User: The target is a flavoprotein domain-containing protein from Micrococcales.

Target sequence: MRVTMVATGAVSAAHLPMYLSWLRRREAHGLERIVMTRSASQFVSPLSLRSIARVPVIQDDWESFSTADLHHVELGESSDVILVYPATVNYLMRVSLLAFDTPSVAAIATGECTTVLCPSLPPRIVAHPLYTAARQRIESVPRYRMVEPVAGESLASAAPGSVPPPLWELWPELEGMVTQP

Starting minibinder: GYKIELFEDDDGIIAIIEGDKDSENPVDDLIDAIKDILKKYKLDKKIDLSDKTLEKLLKSPNYMSILTIGDNVILTPFSYKDKIYIGLQVFR

Here is the predicted structure of the unmutated complex.
Amino acid sequence: MRVTMVATGAVSAAHLPMYLSWLRRREAHGLERIVMTRSASQFVSPLSLRSIARVPVIQDDWESFSTADLHHVELGESSDVILVYPATVNYLMRVSLLAFDTPSVAAIATGECTTVLCPSLPPRIVAHPLYTAARQRIESVPRYRMVEPVAGESLASAAPGSVPPPLWELWPELEGMVTQP
Amino acid sequence: GYKIELFEDDDGIIAIIEGDKDSENPVDDLIDAIKDILKKYKLDKKIDLSDKTLEKLLKSPNYMSILTIGDNVILTPFSYKDKIYIGLQVFR
């Protein structure tokens, strides 16, 4: 199974080094590349993730894709799964509205591979009507899969949010989520 | 005891520290590991990190326990099976 990970700028991105270290120890794990939004770099260095995961790490902008000789159609064709982990509210809104101003959203919108979206939500957003509308738009697309977030804690914040489940719980489930052509 | 994986580049340091929940003093071991890494990179005097703050962080780790110190240090404790982990990330 060929996986492209898209990391977006939620605080849970700070856990990626540990998750990717765990993943690297698995034989034939299937991760082929990581695409990082600019905001994800607030929580983890792209160079450090490349060293840990031993896969290419590419910034989610058209210039960076051109420099890497990677077309967004090719990203969709070379992936069985595009895993967005974590997915910010902003990223989910852009997916739900076809706002593909970046290569990763364009690949999701125009490709045929399964897309697994793992929300990382600020407090109270899970019940917000505009988020519910976006979730319903996403869930109407058969190849899009939303992963139910779990409760999260932060010692630096008084308010808990909703976060993706740990990668070692999610990763074994990915093959079962793949949509057959 | 503990195990450490270190990753270093021009922009900073990432350490992944693995401890055993069943050791005699797992929290103290992890605090010592964090302090040793900070001392190795001459960051121990630049970063004001109290033992009490570390103990609070390490006694209740979960999926998203995150402590930020100033603009440049992130600590992410984590519990998985019989192990406790800390991601330590320092931006230079």

Advisor: All structures and binding effects discussed here are computed predictions, not measurements.

User: What do Glu5Arg and Ser65Glu do in the binder?

Advisor: Binder Glu5 hydrogen-bonds to target Ser21 and forms salt bridges with Arg24 and Arg25, while binder Ser65 grazes target His15 and Glu153. Computed binding goes down, so the starting design remains the template. No reliable pose emerges. Arginine probably repels the target's arginines, though either change could contribute.

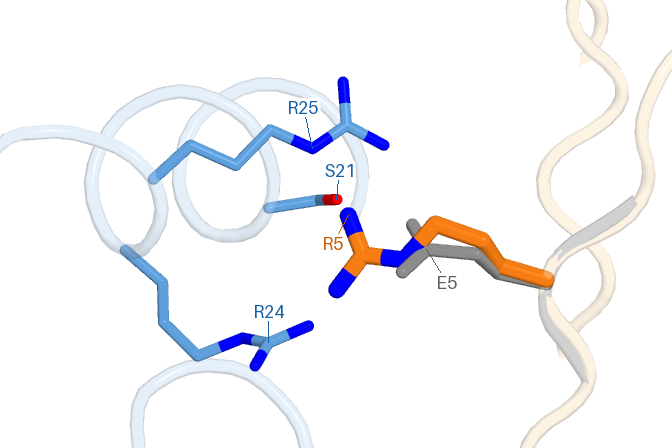
Glu5Arg is overlaid on the earlier pose near target Ser21, Arg24 and Arg25, with the old side chain gray, the new orange and target residues blue. These views use one predicted model apiece and draw its polar contacts as dashes; a bond that most other predictions lack is treated as absent in the text.

User: What about Ile16Val?

Advisor: The isoleucine rests against target Pro17 and Met18. This design ranks lower and cannot be placed with confidence. Valine, one carbon smaller, may leave this hydrophobic patch underfilled.

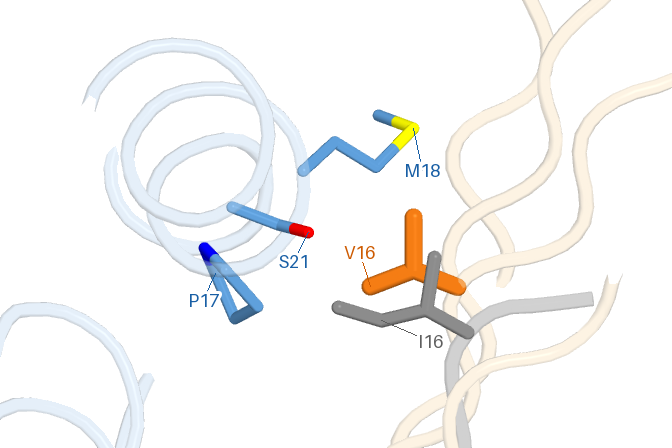
Ile16Val is shown with target Pro17, Met18 and Ser21.

User: And Tyr63Asn?

Advisor: The tyrosine touches target Val150 and Pro166, and its backbone hydrogen-bonds to His15. The change is predicted to be harmless but is not kept. Asparagine retains the backbone bond. Binder Met64 reaches target Pro166 and binder Tyr80 bonds to target Trp22, perhaps compensating for the missing ring.

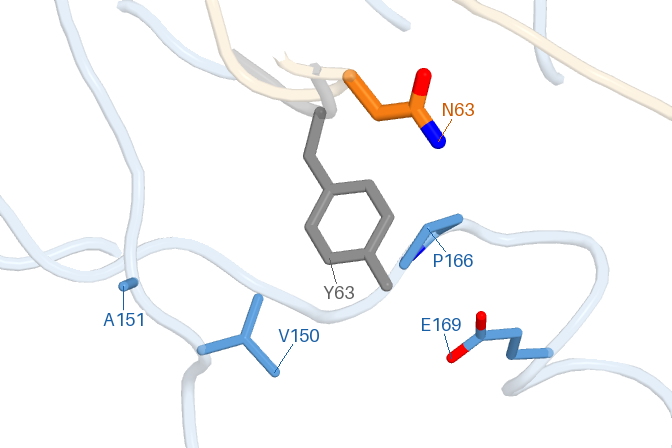
Tyr63Asn appears near target Val150 and Pro166.

User: How does Phe91Trp fare?

Advisor: The phenylalanine, on the binder's fifth strand, lies against target Val44. Predicted affinity is lower, and the template stays. The pose is uncertain, but tryptophan may be too bulky here.

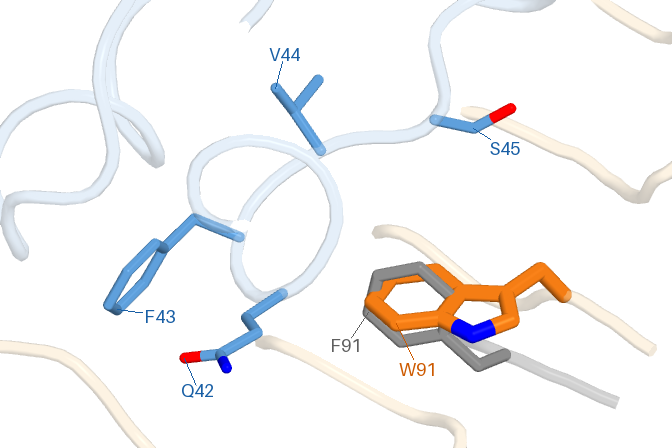
Phe91Trp is drawn beside target Phe43, Val44 and Ser45.

User: What happens with Asp9Asn and Asp11Glu together?

Advisor: Binder Asp9 touches target Leu47, while binder Asp11, in a loop, has no steady partner. Computed binding goes up, and this design becomes the template. Glu11 hydrogen-bonds to target Ser45 and takes over the Leu47 contact, while Asn9 only brushes target Ser48 and Ser51. Binder Ile74 and Phe78 also meet target Phe43 and His15, respectively. Glutamate's longer reach may help, but neither change is tested alone.

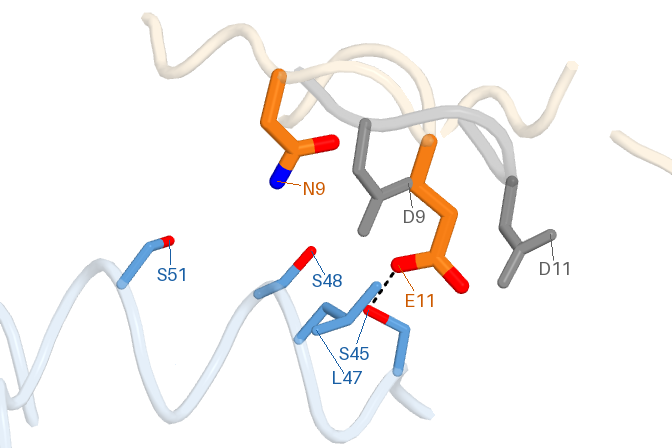
Asp9Asn and Asp11Glu are shown with target Ser45, Leu47, Ser48 and Ser51.

User: And Glu5Tyr with Glu11Ile?

Advisor: In the template, Glu5 bonds to target Ser21 and Arg25, and Glu11 engages target Ser45 and Leu47. The pair is predicted to destabilize the complex and is dropped. The binder shifts: Tyr5 finds no lasting partner, Ile11 meets target Ser48 and Ile52, and binder Ile74 and Gln89 lose target Phe43. Removing both polar anchors plausibly lets it slide.

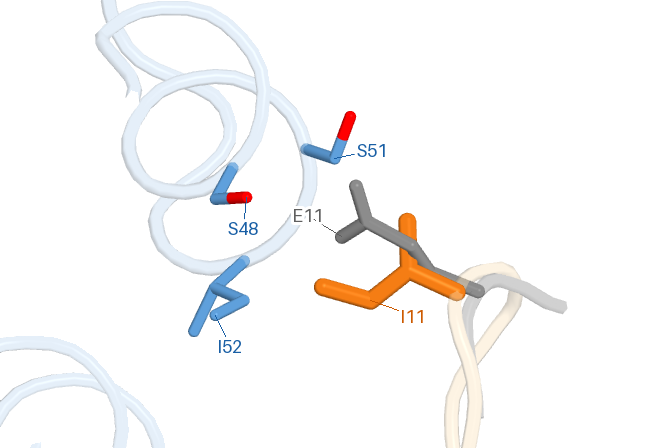
Glu11Ile appears near target Ser48, Ser51 and Ile52, with the old binder overlaid on the new pose.

User: What does Leu67Glu do?

Advisor: This third-strand leucine has no consistent contact with the target. The design ranks lower, with no dependable pose. Contacts do not explain this, though a charge here might disturb the binder's own fold.

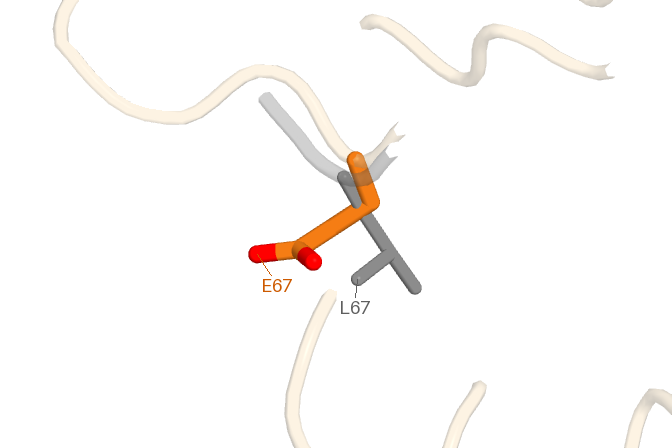
Leu67Glu is shown with no target residue close enough to draw.

User: How about Tyr80Phe?

Advisor: The tyrosine touches target Pro166 and Glu169 and hydrogen-bonds to the latter. The change is predicted to be harmful and is left out. The new arrangement is unclear, but phenylalanine lacks only the hydroxyl, suggesting that this group matters.

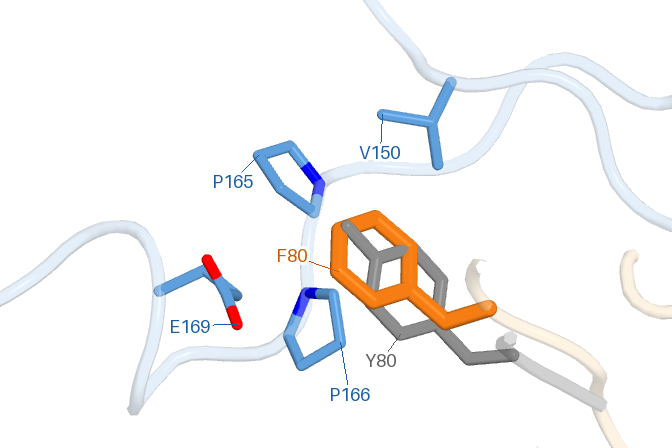
Tyr80Phe is drawn near target Pro166 and Glu169.

User: And Ile14Thr?

Advisor: The isoleucine, on the second strand, sits against target Pro17, Ser48 and Ile52. Predicted affinity is higher, making this the template. Threonine keeps the Pro17 contact and hydrogen-bonds to Ser48, so its methyl and hydroxyl seem to suit this partly polar spot. Binder Ile74 and Gln89 also gain contacts with target Ala14, and binder Leu67 with target Leu155.

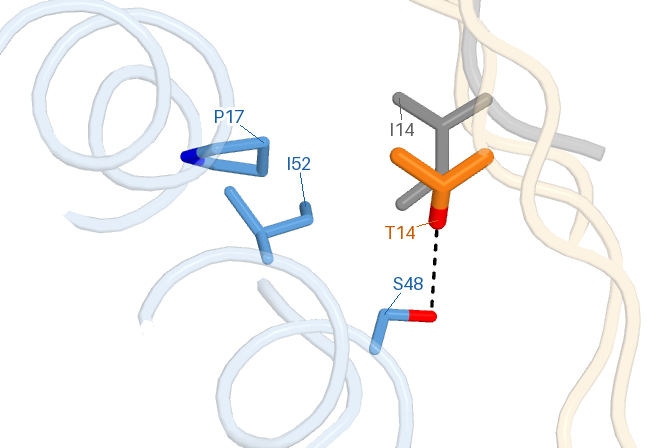
Ile14Thr is shown among target Pro17, Ser48 and Ile52.

User: What comes of Phe91Gln?

Advisor: The ring now contacts target Phe43 and Val44. Computed binding goes down sharply, so phenylalanine stays. Glutamine merely skims target Ser41 and Gln42, and binder Glu11 loses a bond to the backbone of target Leu47. Taken with the tryptophan result, this suggests a need for a hydrophobic group of about phenylalanine's size.

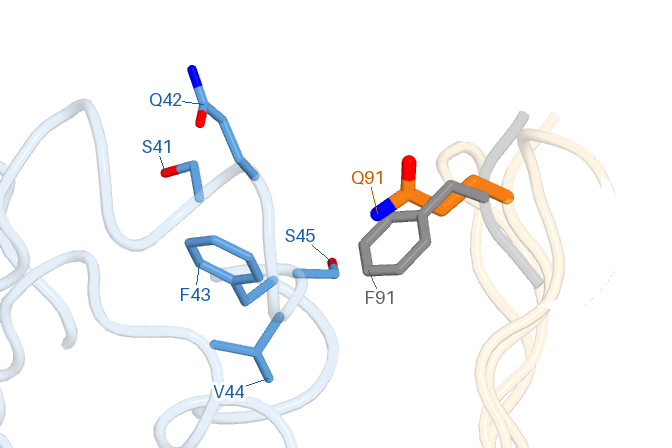
Phe91Gln appears beside target Ser41 through Ser45.

User: What about Ile66Val with Tyr85Met?

Advisor: Binder Ile66 touches target Val11 and His15, while binder Tyr85 makes no stable contact. The pair is predicted to stabilize the complex and enters the template. Val66 nestles against target Val11 and Ala14, Met85 reaches target Met18, and binder Phe78 gains target Pro166. A better hydrophobic fit is likely, though the credit cannot be divided.

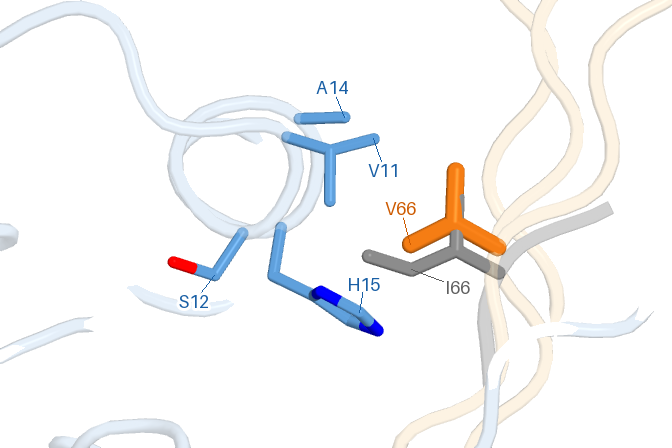
Ile66Val is drawn with target Val11, Ala14 and His15.

User: And Glu11Leu with Asn62His?

Advisor: Binder Glu11 hydrogen-bonds to target Ser45 and the Leu47 backbone, and binder Asn62 touches target Glu153. This design ranks lower and is set aside. His62 keeps that contact, while Leu11 lies along target Ser45, Pro46 and Leu47 without hydrogen bonds. Binder Leu67 loses target Leu155. Position 11 may prefer a polar residue, but the histidine could also be responsible.

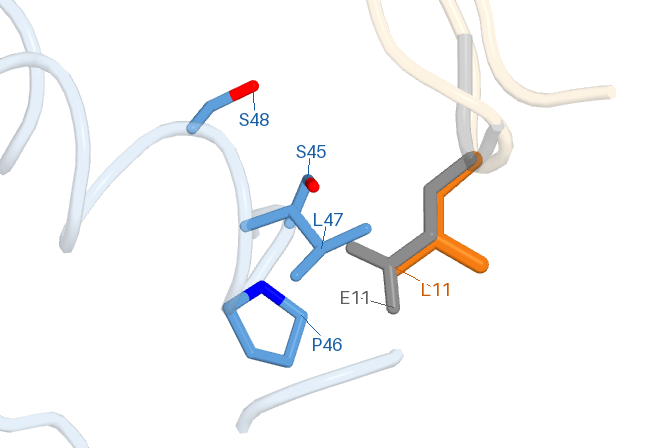
Glu11Leu is shown beside target Ser45, Pro46 and Leu47.

User: How does Glu5Gly fare?

Advisor: The glutamate bonds to target Ser21, Arg24 and Arg25. Predicted affinity is far lower, so the template stands. No convincing pose is found. Glycine removes the salt bridges and may also loosen the first strand.

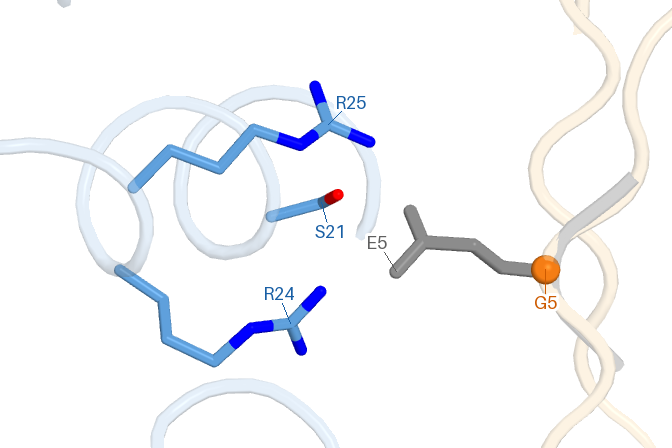
Glu5Gly is overlaid on the earlier pose near target Ser21, Arg24 and Arg25.

User: What does Met64Gln do?

Advisor: This loop methionine leans on target Val163. Computed binding is essentially unchanged, and methionine stays. Glutamine keeps that contact, touches target His15 and hydrogen-bonds to the backbone of target Pro164. The cost of taking its amide out of water may cancel the gain.

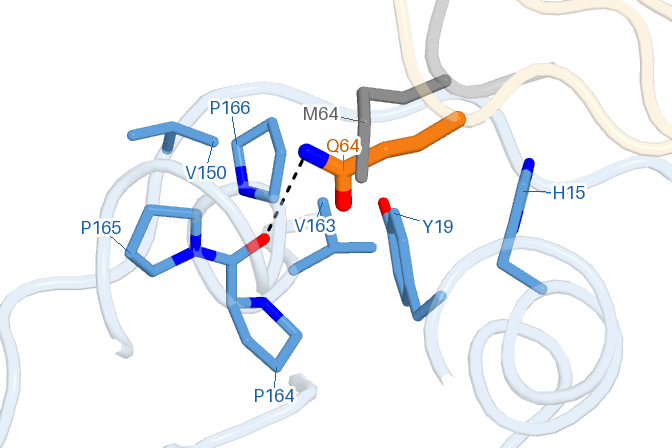
Met64Gln appears with target His15, Val163 and Pro164.

User: And Glu11Arg?

Advisor: The glutamate touches and hydrogen-bonds to target Ser45 and Leu47. The design ranks about the same and is not adopted. Arginine retains only a nonpolar contact with Leu47. Elsewhere, binder Tyr80 trades target Trp168 for Pro166 and Glu169, binder Phe78 gains target Tyr19, and binder Leu67 loses target Leu155. Glutamate's charge and hydrogen bonds thus seem replaceable, and a long polar side chain may suffice.

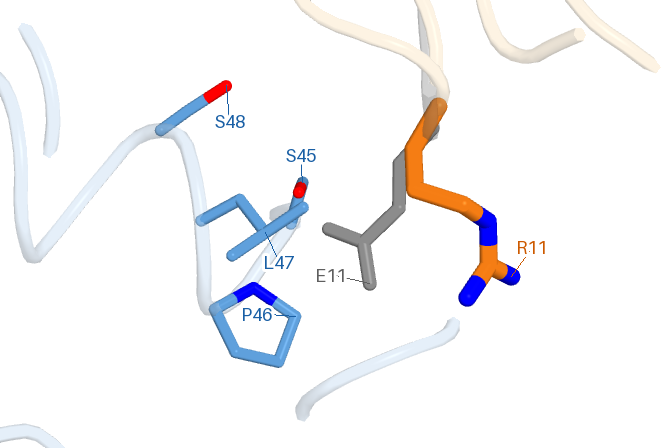
Glu11Arg is drawn near target Ser45 and Leu47.

User: What happens with Ile69Leu?

Advisor: This third-strand isoleucine has no persistent target contact. The change is predicted to be helpful and is kept. Leucine has no such contact either, but binder Lys81 forms a salt bridge with target Glu169, binder Lys83 meets target Trp168, and binder Tyr80 moves from target Trp168 to Pro166. The effect is presumably indirect, perhaps through repacking within the binder.

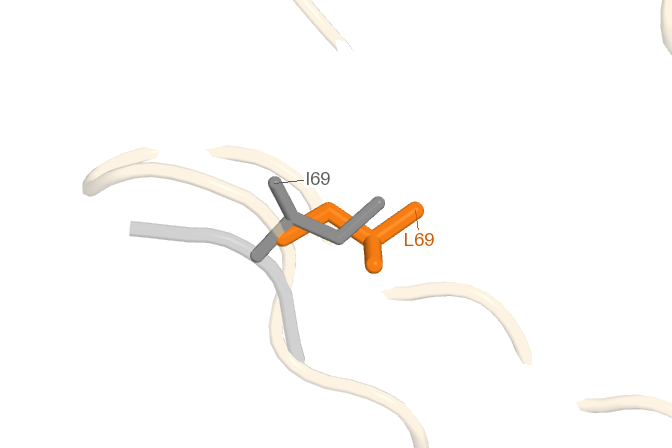
Ile69Leu is shown with no target residue near enough to draw.

User: Which design is best overall, and what does this target want?

Advisor: The best design ranks far higher than the start and carries Asp9Asn, Asp11Glu, Ile14Thr, Ile66Val, Ile69Leu and Tyr85Met: GYKIELFENDEGITAIIEGDKDSENPVDDLIDAIKDILKKYKLDKKIDLSDKTLEKLLKSPNYMSVLTLGDNVILTPFSYKDKIMIGLQVFR

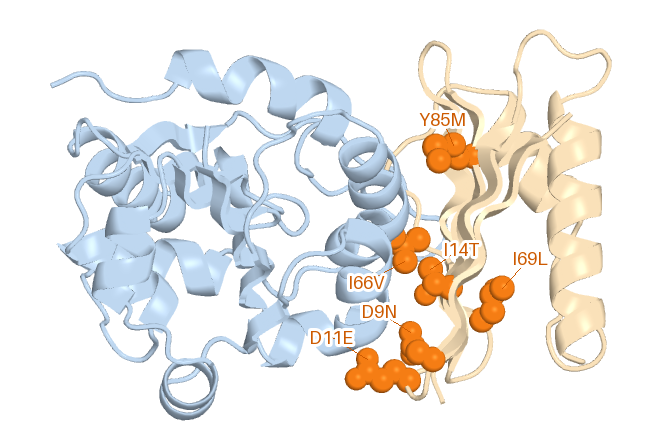
The final complex shows the target in pale blue and the binder in pale orange, with changed side chains as orange spheres.

The predictions favor closely fitted hydrophobic contacts supported by polar anchors. On the binder, that means Ile16 against target Pro17 and Met18, Phe91 against target Val44, and Val66 against target Val11 and Ala14. Binder Phe78 and Met85 cover target Met18 and Trp168.

Among polar positions, they favor glutamate at 5 facing target Arg24 and Arg25, threonine at 14 bonding to target Ser48, tyrosine at 80, and probably a long polar residue at 11. Binder positions 63 and 64 tolerate the amides tried, and leucine is preferred at 69.

They disfavor replacing binder Glu5, shortening Ile16, enlarging Phe91 or making it polar, removing the Tyr80 hydroxyl, and placing a negative charge at 67.